Minibinder design against a bacterial lasso peptide biosynthesis B2 protein

Target sequence: MVVRPWFVTAFGAVALARWSLRFGGFRRTLRWARWYGDRVAGRATRGVPDRIARGVAVAAAFFPGRAICLEQSVALYLLLRRWGHPATLRVGVQPYPFLAHAWVELDGAPLLENDDDMVKFVAFPEAFA

Starting binder: MSKKEKKKAKKQAELQKLLEELKKAKEENKASGGSNSKSIKRMYKLALDILEILFEFDLPMSEEDQELFVSTIKLLAKQ

In silico complex, binder last:
């Protein structure tokens, strides 16, 4: 069995994030994602967060573009929340080199990123989401 | 000028306008001793609009503007 149902879901989540960002814009997409995450809060946890994150990363490889870190992070946030993990979606900037970045945190730590690397980012407060 | 370059130039102008408004809002908040909720909300909204442009376009920013944006995010994180 080469393709699993969760991979198709990850592919769909990335596509949904890209569509929402393109047509709904940045602020509406973040607000909607937060609303969804709060809506499904309290679900029983399913799946392994690192596997979900890798699946989203693999799916995102089919979606080239400048804002892929944002699209990937929105998709990962949605799937983690869908499967009961209390993830948070973060956005911010790196001062050197100056660039915008998005990532997902679980249990106070970033997924798919080194904690030492994340000390360099200046994050917006979660209240915006 | 190509369509892509024209759109990028328009976004550069928008970015500069948003940065000027952000600087103004930050100065208004500082003048009120940091407790002006109206200026805090305005800074928040402006910073998100700027961040959206930064995700979508690779636009140059002066070191002064970068410091303004970073310090604003840090201030908002303390609220």
């Amino acid at each position: 069995m080469v393709v699993r149902p969760w991979f198709v879901t990850a592919f769909g989540a990335v596509a949904l994030a890209r569509w929402s960002l393109r047509f709904g814009g940045f602020r509406r997409t973040l607000r909607w994602a937060r609303w969804y995450g709060d809506r499904v809060a309290g679900r029983a946890t399913r799946g392994v967060p690192d596997r979900i994150a890798r699946g989203v990363a693999v799916a995102a490889a089919f979606f080239p573009g400048r804002a892929i870190c944002l699209e990937q992070s929105v998709a990962l946030y949605l799937l983690l929340r869908r499967w009961g993990h209390p993830a948070t979606l973060r956005v911010g900037v790196q001062p050197y080199p100056f660039l915008a970045h998005a990532w997902v945190e679980l249990d106070g730590a970033p997924l798919l990123e080194n904690d030492d690397d994340m000390v360099k980012f200046v994050a917006f407060p979660e209240a915006f989401a | 000028m190509s369509k892509k370059e024209k759109k990028k130039a328009k976004k550069q102008a928008e970015l500069q306008k948003l940065l000027e408004e952000l600087k103004k809002a930050k100065e208004e908040n500082k003048a009120s001793g940091g407790s002006n909720s109206k200026s805090i909300k305005r800074m928040y909204k402006l910073a998100l609009d700027i961040l959206e442009i930064l995700f979508e376009f690779d636009l140059p920013m002066s070191e002064e503007d970068q410091e303004l944006f970073v310090s604003t995010i840090k201030l908002l994180a303390k609220q």

All structures and binding effects described here, however plausible, were computed and not measured.

1. Y44->R and E56->M, in the binder's second helix, weakened predicted binding. Y44 had rested against target P125 and F128 and hydrogen-bonded to the F128 backbone, whereas arginine kept only the F128 packing. M56 reached target L21, but that apparently did not make up for losing the ring. The starting binder remained the working design.

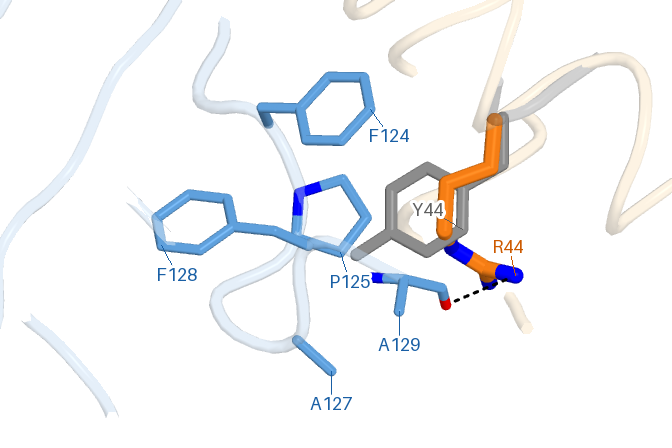
Y44->R near target P125 and F128, with the old side chain gray, the new one orange and target residues blue. Dashes in these pictures mark polar contacts in a single prediction; the text counts only contacts that most of the models share.

2. E52->K, E56->M, F69->Y and A77->V left computed binding about level and were not kept. In the third helix, Y69 met target V93, F98 and F124 just as phenylalanine had, suggesting room for a hydroxyl. K52 lost a hydrogen bond to the backbone of target F26, V77 gained contact with target P125, and M56 found no lasting partner.

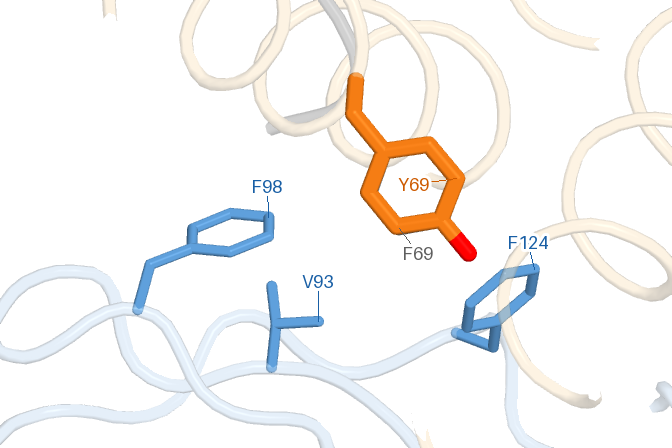
F69->Y beside target V93, F98 and F124.

3. With E52->V, L54->W, D58->Y and A77->V, the mutant was much less likely to bind, by the model. W54 extended to target A100, but the backbone hydrogen bond from this position to target R66 disappeared, as did the contact between binder residue 58 and R66. V52 gave up its hydrogen bond to target F26, and binder L48 and L51 left that ring. The bulkier residues may have unseated the helix.

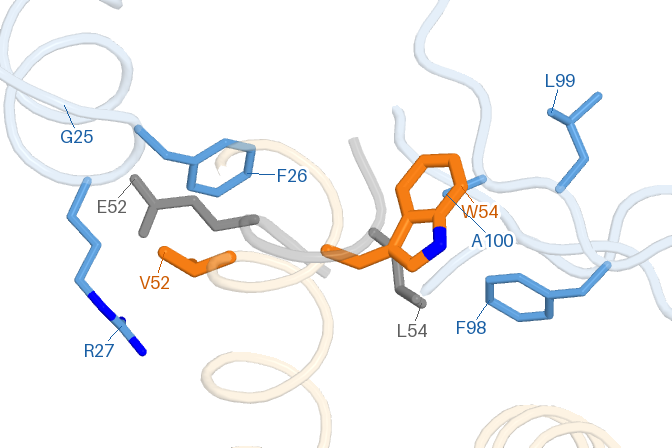
L54->W and E52->V with target F26, R27, F98 and A100.

4. Y44->R with F69->L was expected to reduce affinity. R44 only grazed target F124 and F128, while L69 fell short of the firm contact phenylalanine had made with target V93, F98 and F124. Each replacement took a broad ring away from a hydrophobic surface, so either could have been responsible.

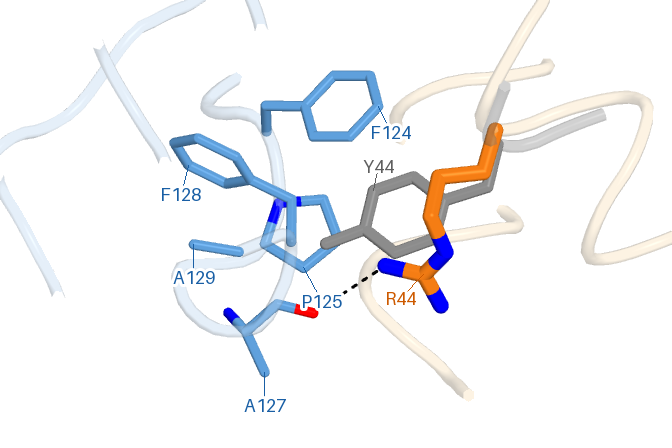
Y44->R near target F124, P125 and F128.

5. L48->I, E56->T, I73->K and A77->M sent computed binding sharply down. The model could not place this mutant reliably, so its contacts were unknown. I73 had sat among target V93, V122 and F124, where a charged lysine would plausibly fit poorly, though the other replacements could also have contributed.

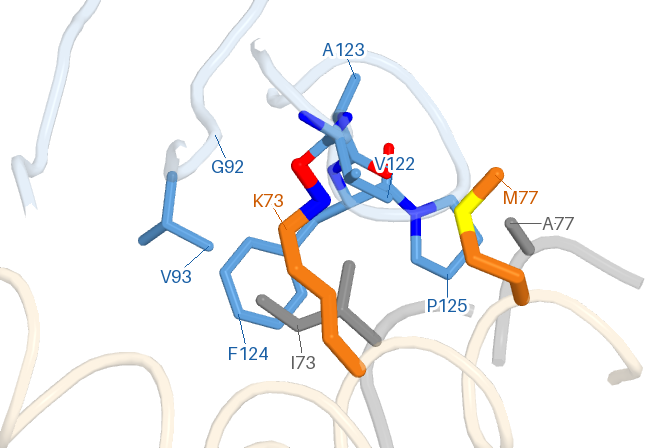
I73->K and A77->M near target V93, V122, F124 and P125.

6. Y44->R, E52->R, E56->L and L76->Y were predicted to impair binding severely. Positions 44 and 52 lost their hydrogen bonds to the target backbone, and binder L48 and L51 lost target F124 and A100, respectively. Y76 touched target P125 as leucine had, and L56 merely brushed target I68. Two added arginines may also have been unwelcome on a helix facing target R27.

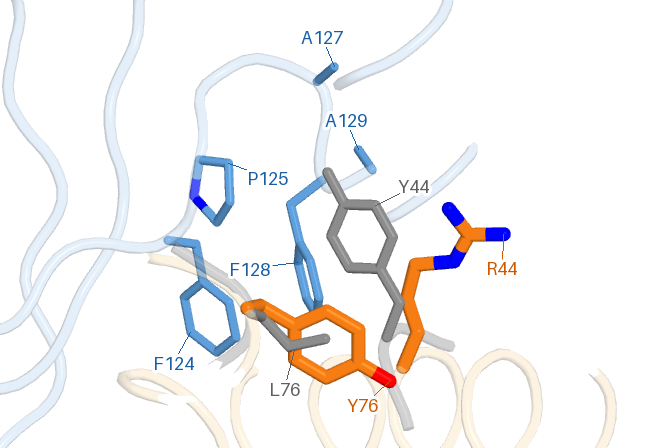
Y44->R and L76->Y beside target F124, P125 and F128.

7. Predicted binding was far weaker with Y44->L, F55->Q, V70->Y and K74->W, and no dependable binding arrangement emerged. F55 had filled a largely nonpolar pocket formed by target F26, C69, L70, A100, H101 and A102. A polar amide there was a likely liability, although the mutant also lost the ring at 44 and added bulk to the third helix.

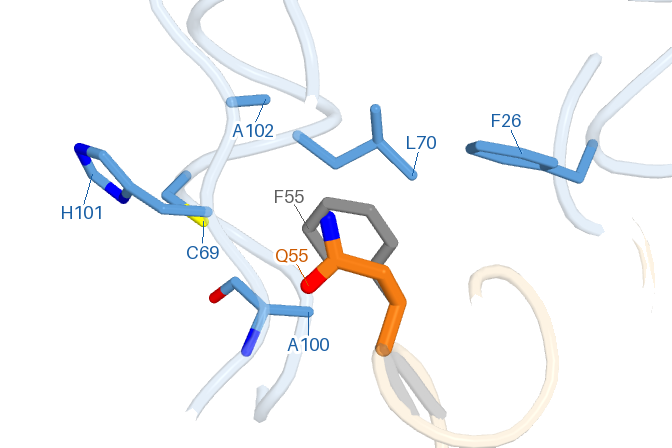
F55->Q, laid onto the earlier design's pose, among target F26, C69, L70 and A100 to A102.

8. K3->P, Y44->F, L48->R and F55->M were expected to enhance affinity, and this mutant became the working design. The binder shifted on the target. M55 retained most of the pocket, exchanging target C69 for V91, and F44 lay along target F124, P125 and E126. R48 left target F26 and R27 and hydrogen-bonded to the F128 backbone, as Y44 had done, despite coming near the like charge of target R34. Binder E52 gained a salt bridge to target R27, while P3, in the first helix, made no lasting contact. No replacement could be credited alone.

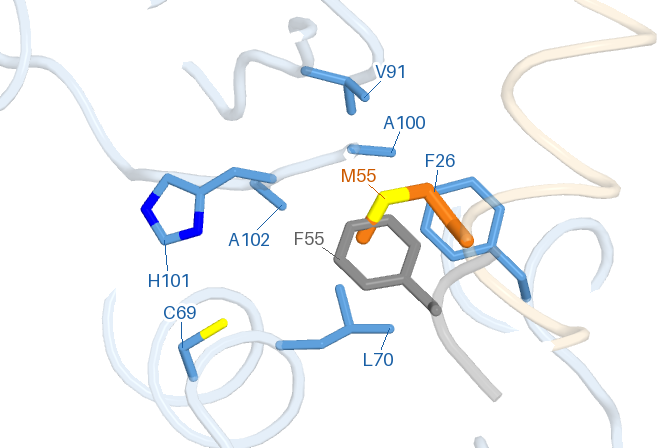
F55->M among target F26, L70, V91 and A100 to A102.

9. Computed binding went down with A47->H, E52->M, Q66->L and F69->L. M52 reached target F128 but could not keep the salt bridge to target R27, and L69 lost its hold on target V93 and F98. H47 and L66 retained their predecessors' partners, so the missing charge pair and ring were the more evident explanations.

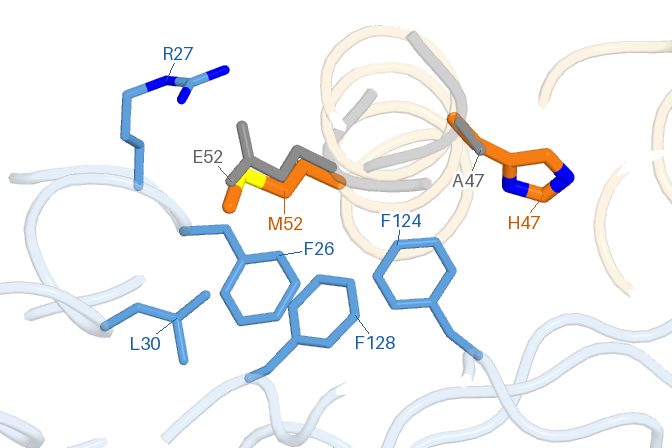
E52->M and A47->H near target F26, R27, F124 and F128.

10. F44->M, D49->L, M55->E and Q66->R were expected to reduce affinity greatly. E55 touched only target F26 and abandoned the rest of the pocket, consistent with the cost of burying a carboxylate. M44 held only target P125, L49 lost the salt bridge aspartate had made with target R27, and R66 stayed against target F98.

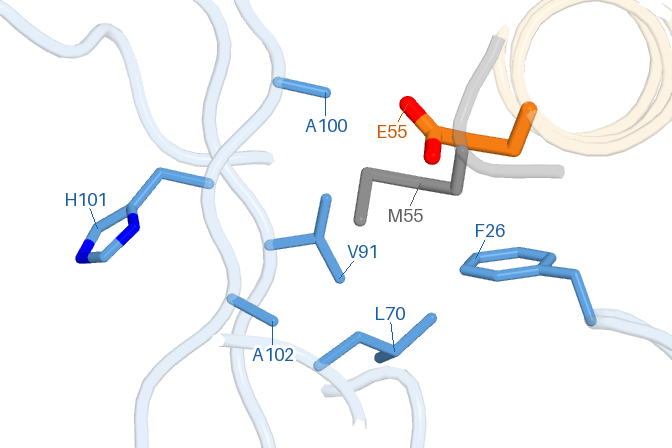
M55->E beside target F26, L70, V91 and A100 to A102.

11. The mutant carrying R48->Y and E56->M was less likely to bind, by the model. Y48 added contact with target F26 and R27 but gave up the hydrogen bond to the backbone of target F128. M56 traded target G25 for L21 while staying on F26. The lost hydrogen bond may have mattered, but the contacts did not clearly explain the decline.

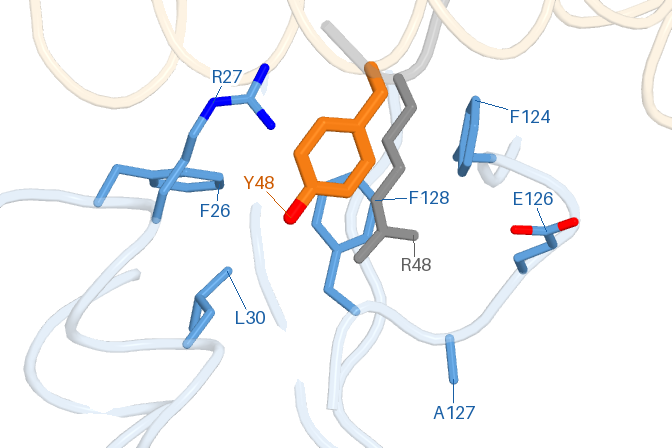
R48->Y with target F26, R27, F124 and F128.

12. Q66->L and V70->E made predicted binding much weaker. L66 still lay against target F98, but E70 kept only target P95 of valine's P95 and F98 contacts, and neighboring binder F69 also lost F98. A charge at this hydrophobic patch was the likelier cause, though it was not tested alone.

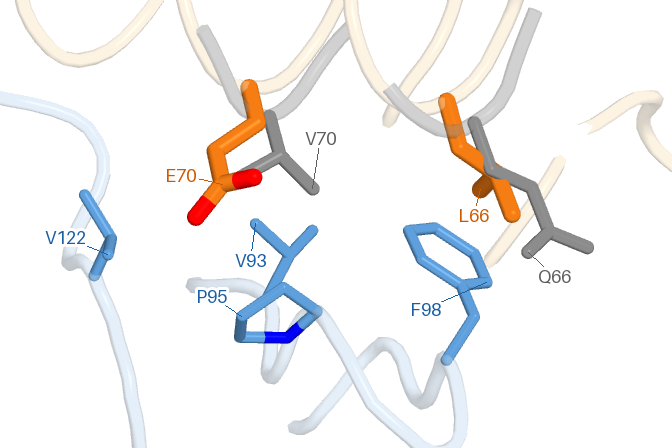
V70->E and Q66->L beside target V93, P95 and F98.

13. A47->I, R48->K, M61->L and I73->L made little difference to expected affinity and were not adopted. I47, K48 and L73 all stayed against target F124, and L61, in the binder's loop, remained on target F98. K48 lacked the hydrogen bond to target F128, which suggested that this bond was dispensable when the surrounding packing survived.

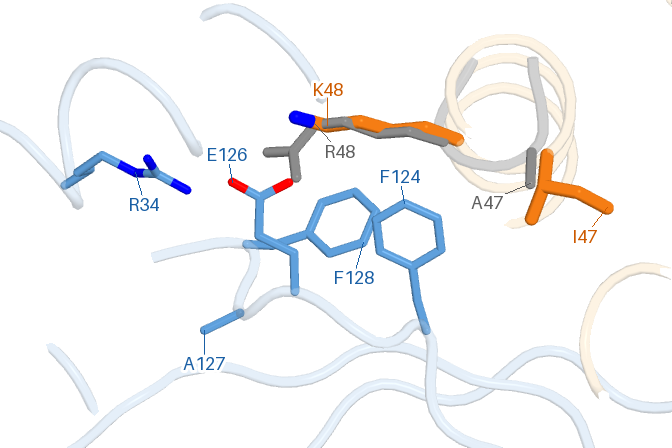
R48->K and A47->I near target R34, F124 and F128.

14. F44->V, L51->M, L54->F and E56->D were predicted to impair binding. Valine, apparently too short, lost the contacts F44 had made with target F124 to E126. M51 and F54 both reached target A100, and D56 hydrogen-bonded to the backbone of target F26. Those gains came as binder M55 withdrew from target V91 and A100, perhaps crowded out by its neighbors.

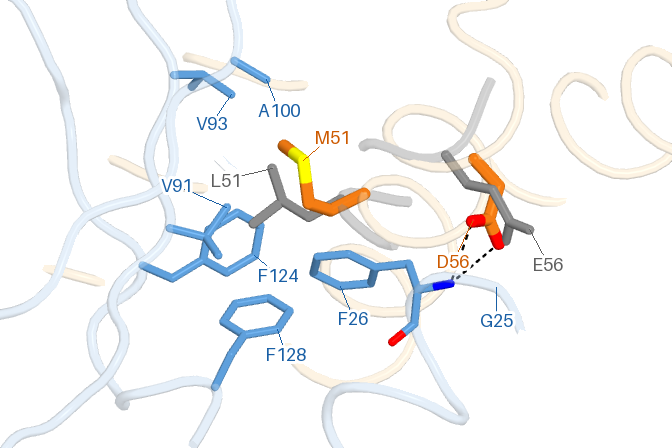
L51->M and E56->D with target F26, V91, A100 and F124.

15. Computed binding fell with F44->Y, R48->L, M55->F and F69->L. The first three restored the starting residues and much of their packing, while binder E52 lost its salt bridge to target R27. L69 again only skimmed target V93 and F98. The result agreed with mutant 8, but the cost of reverting could not be separated from that of the leucine at 69.

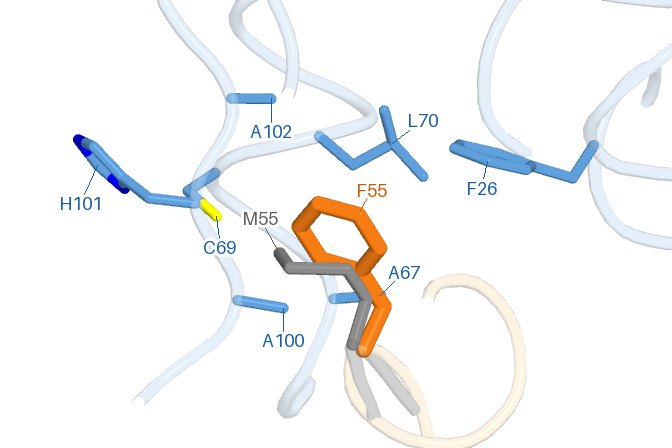
M55->F, with the old binder laid onto the new pose, among target F26, C69, L70 and A100 to A102.

16. A47->S and K74->R left predicted binding essentially unchanged, so the working design stood. S47 still met target F124, and R74 met target V122 as lysine had. Binder R48 exchanged its hydrogen bond to target F128 for a salt bridge with target E126, suggesting that it had more than one acceptable polar partner.

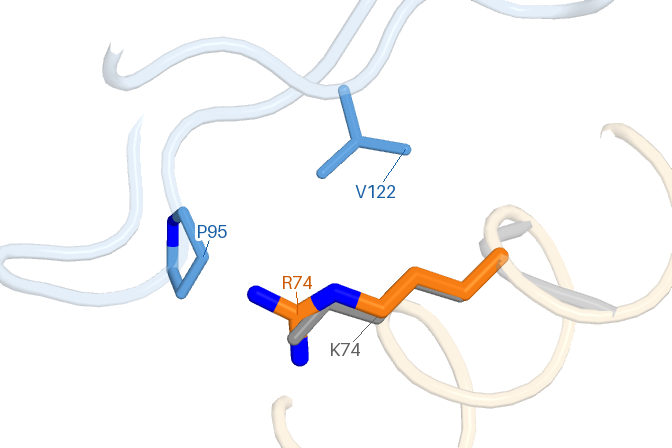
K74->R near target P95 and V122.

17. E56->M and A77->Q were predicted to improve binding, and both entered the working design. M56 lay against target L21 and F26, a hydrophobic pair suited to methionine. Q77 hydrogen-bonded to the backbone of target A123, which alanine had scarcely reached, and binder R48 was no longer close to target R34. Since E56->M had also appeared in mutants 1, 2 and 11 without a net predicted gain, Q77 or the combination may have made the difference.

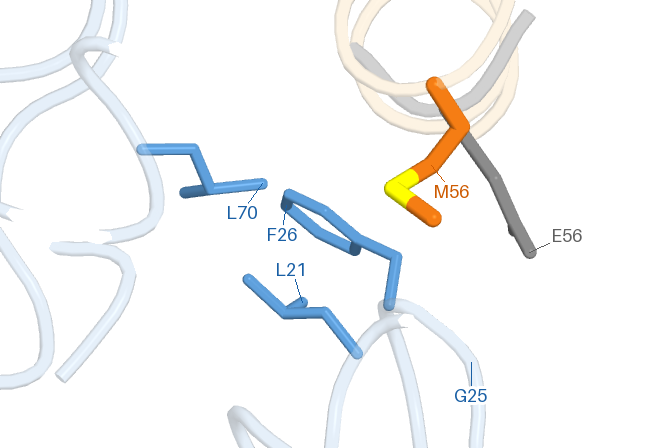
E56->M beside target L21, G25, F26 and L70.

18. With F44->E and I73->F, computed binding dropped steeply, and the pair was rejected. E44 kept only target F124 and brought its negative charge near target E126, while binder A47 lost F124. F73 added contacts with target V93 and A123. Charge repulsion and the missing ring offered the simplest explanation, although crowding by F73 was not excluded.

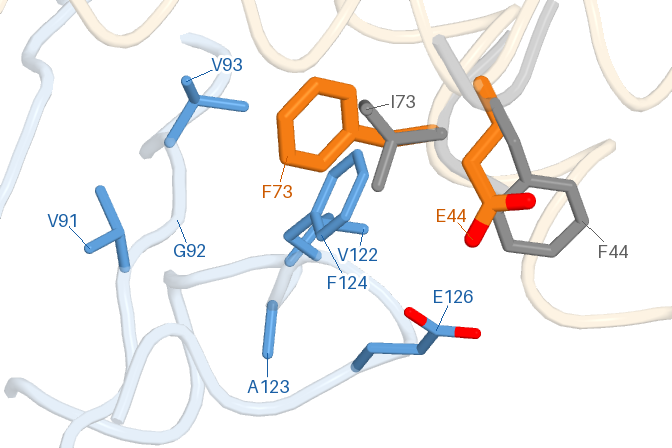
I73->F and F44->E with target V93, V122, F124 and E126.

Mutant 17 was the best design overall, with a confidently modelled interface and stronger predicted binding than the start. It carried K3->P, Y44->F, L48->R, F55->M, E56->M and A77->Q.

Final binder: MSPKEKKKAKKQAELQKLLEELKKAKEENKASGGSNSKSIKRMFKLARDILEILMMFDLPMSEEDQELFVSTIKLLQKQ

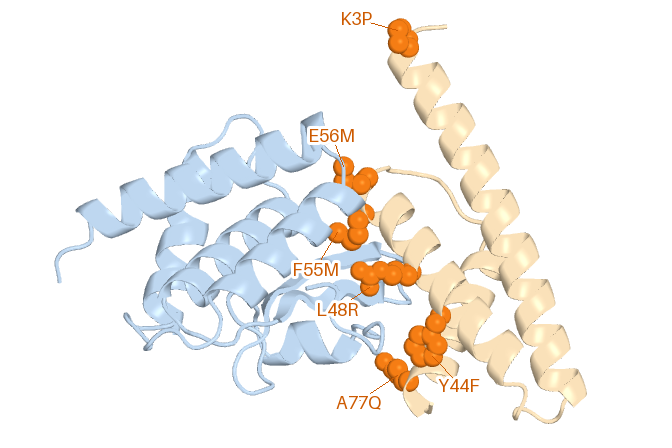
The final complex, with the target pale blue, the binder pale orange and side chains that differ from the start as orange spheres.

The predictions favored a mostly hydrophobic face across the binder's second and third helices, though each preference was inferred from combined replacements. Position 55 called for a large nonpolar residue in the pocket around target F26, L70 and A100 to A102, with methionine in the best design. Rings were favored at 44, against target F124 and P125, and at 69, against target V93 and F98. Aliphatic residues suited 51 and 73 beside target F124, and 54, 61 and 70 around target F98. Arginine or lysine fitted at 48, along target F124 and F128. At the edges, the best design placed methionine at 56 by target L21 and glutamine at 77 to meet the backbone of target A123.

The predictions argued against polar or charged residues at 55, charges at 44, 70 or 73, and swapping the rings at 44 and 69 for aliphatic side chains. Nor did they reward extra contacts as such, since mutants with larger rings at 48, 54 or 73 reached more of the target yet had weaker predicted binding.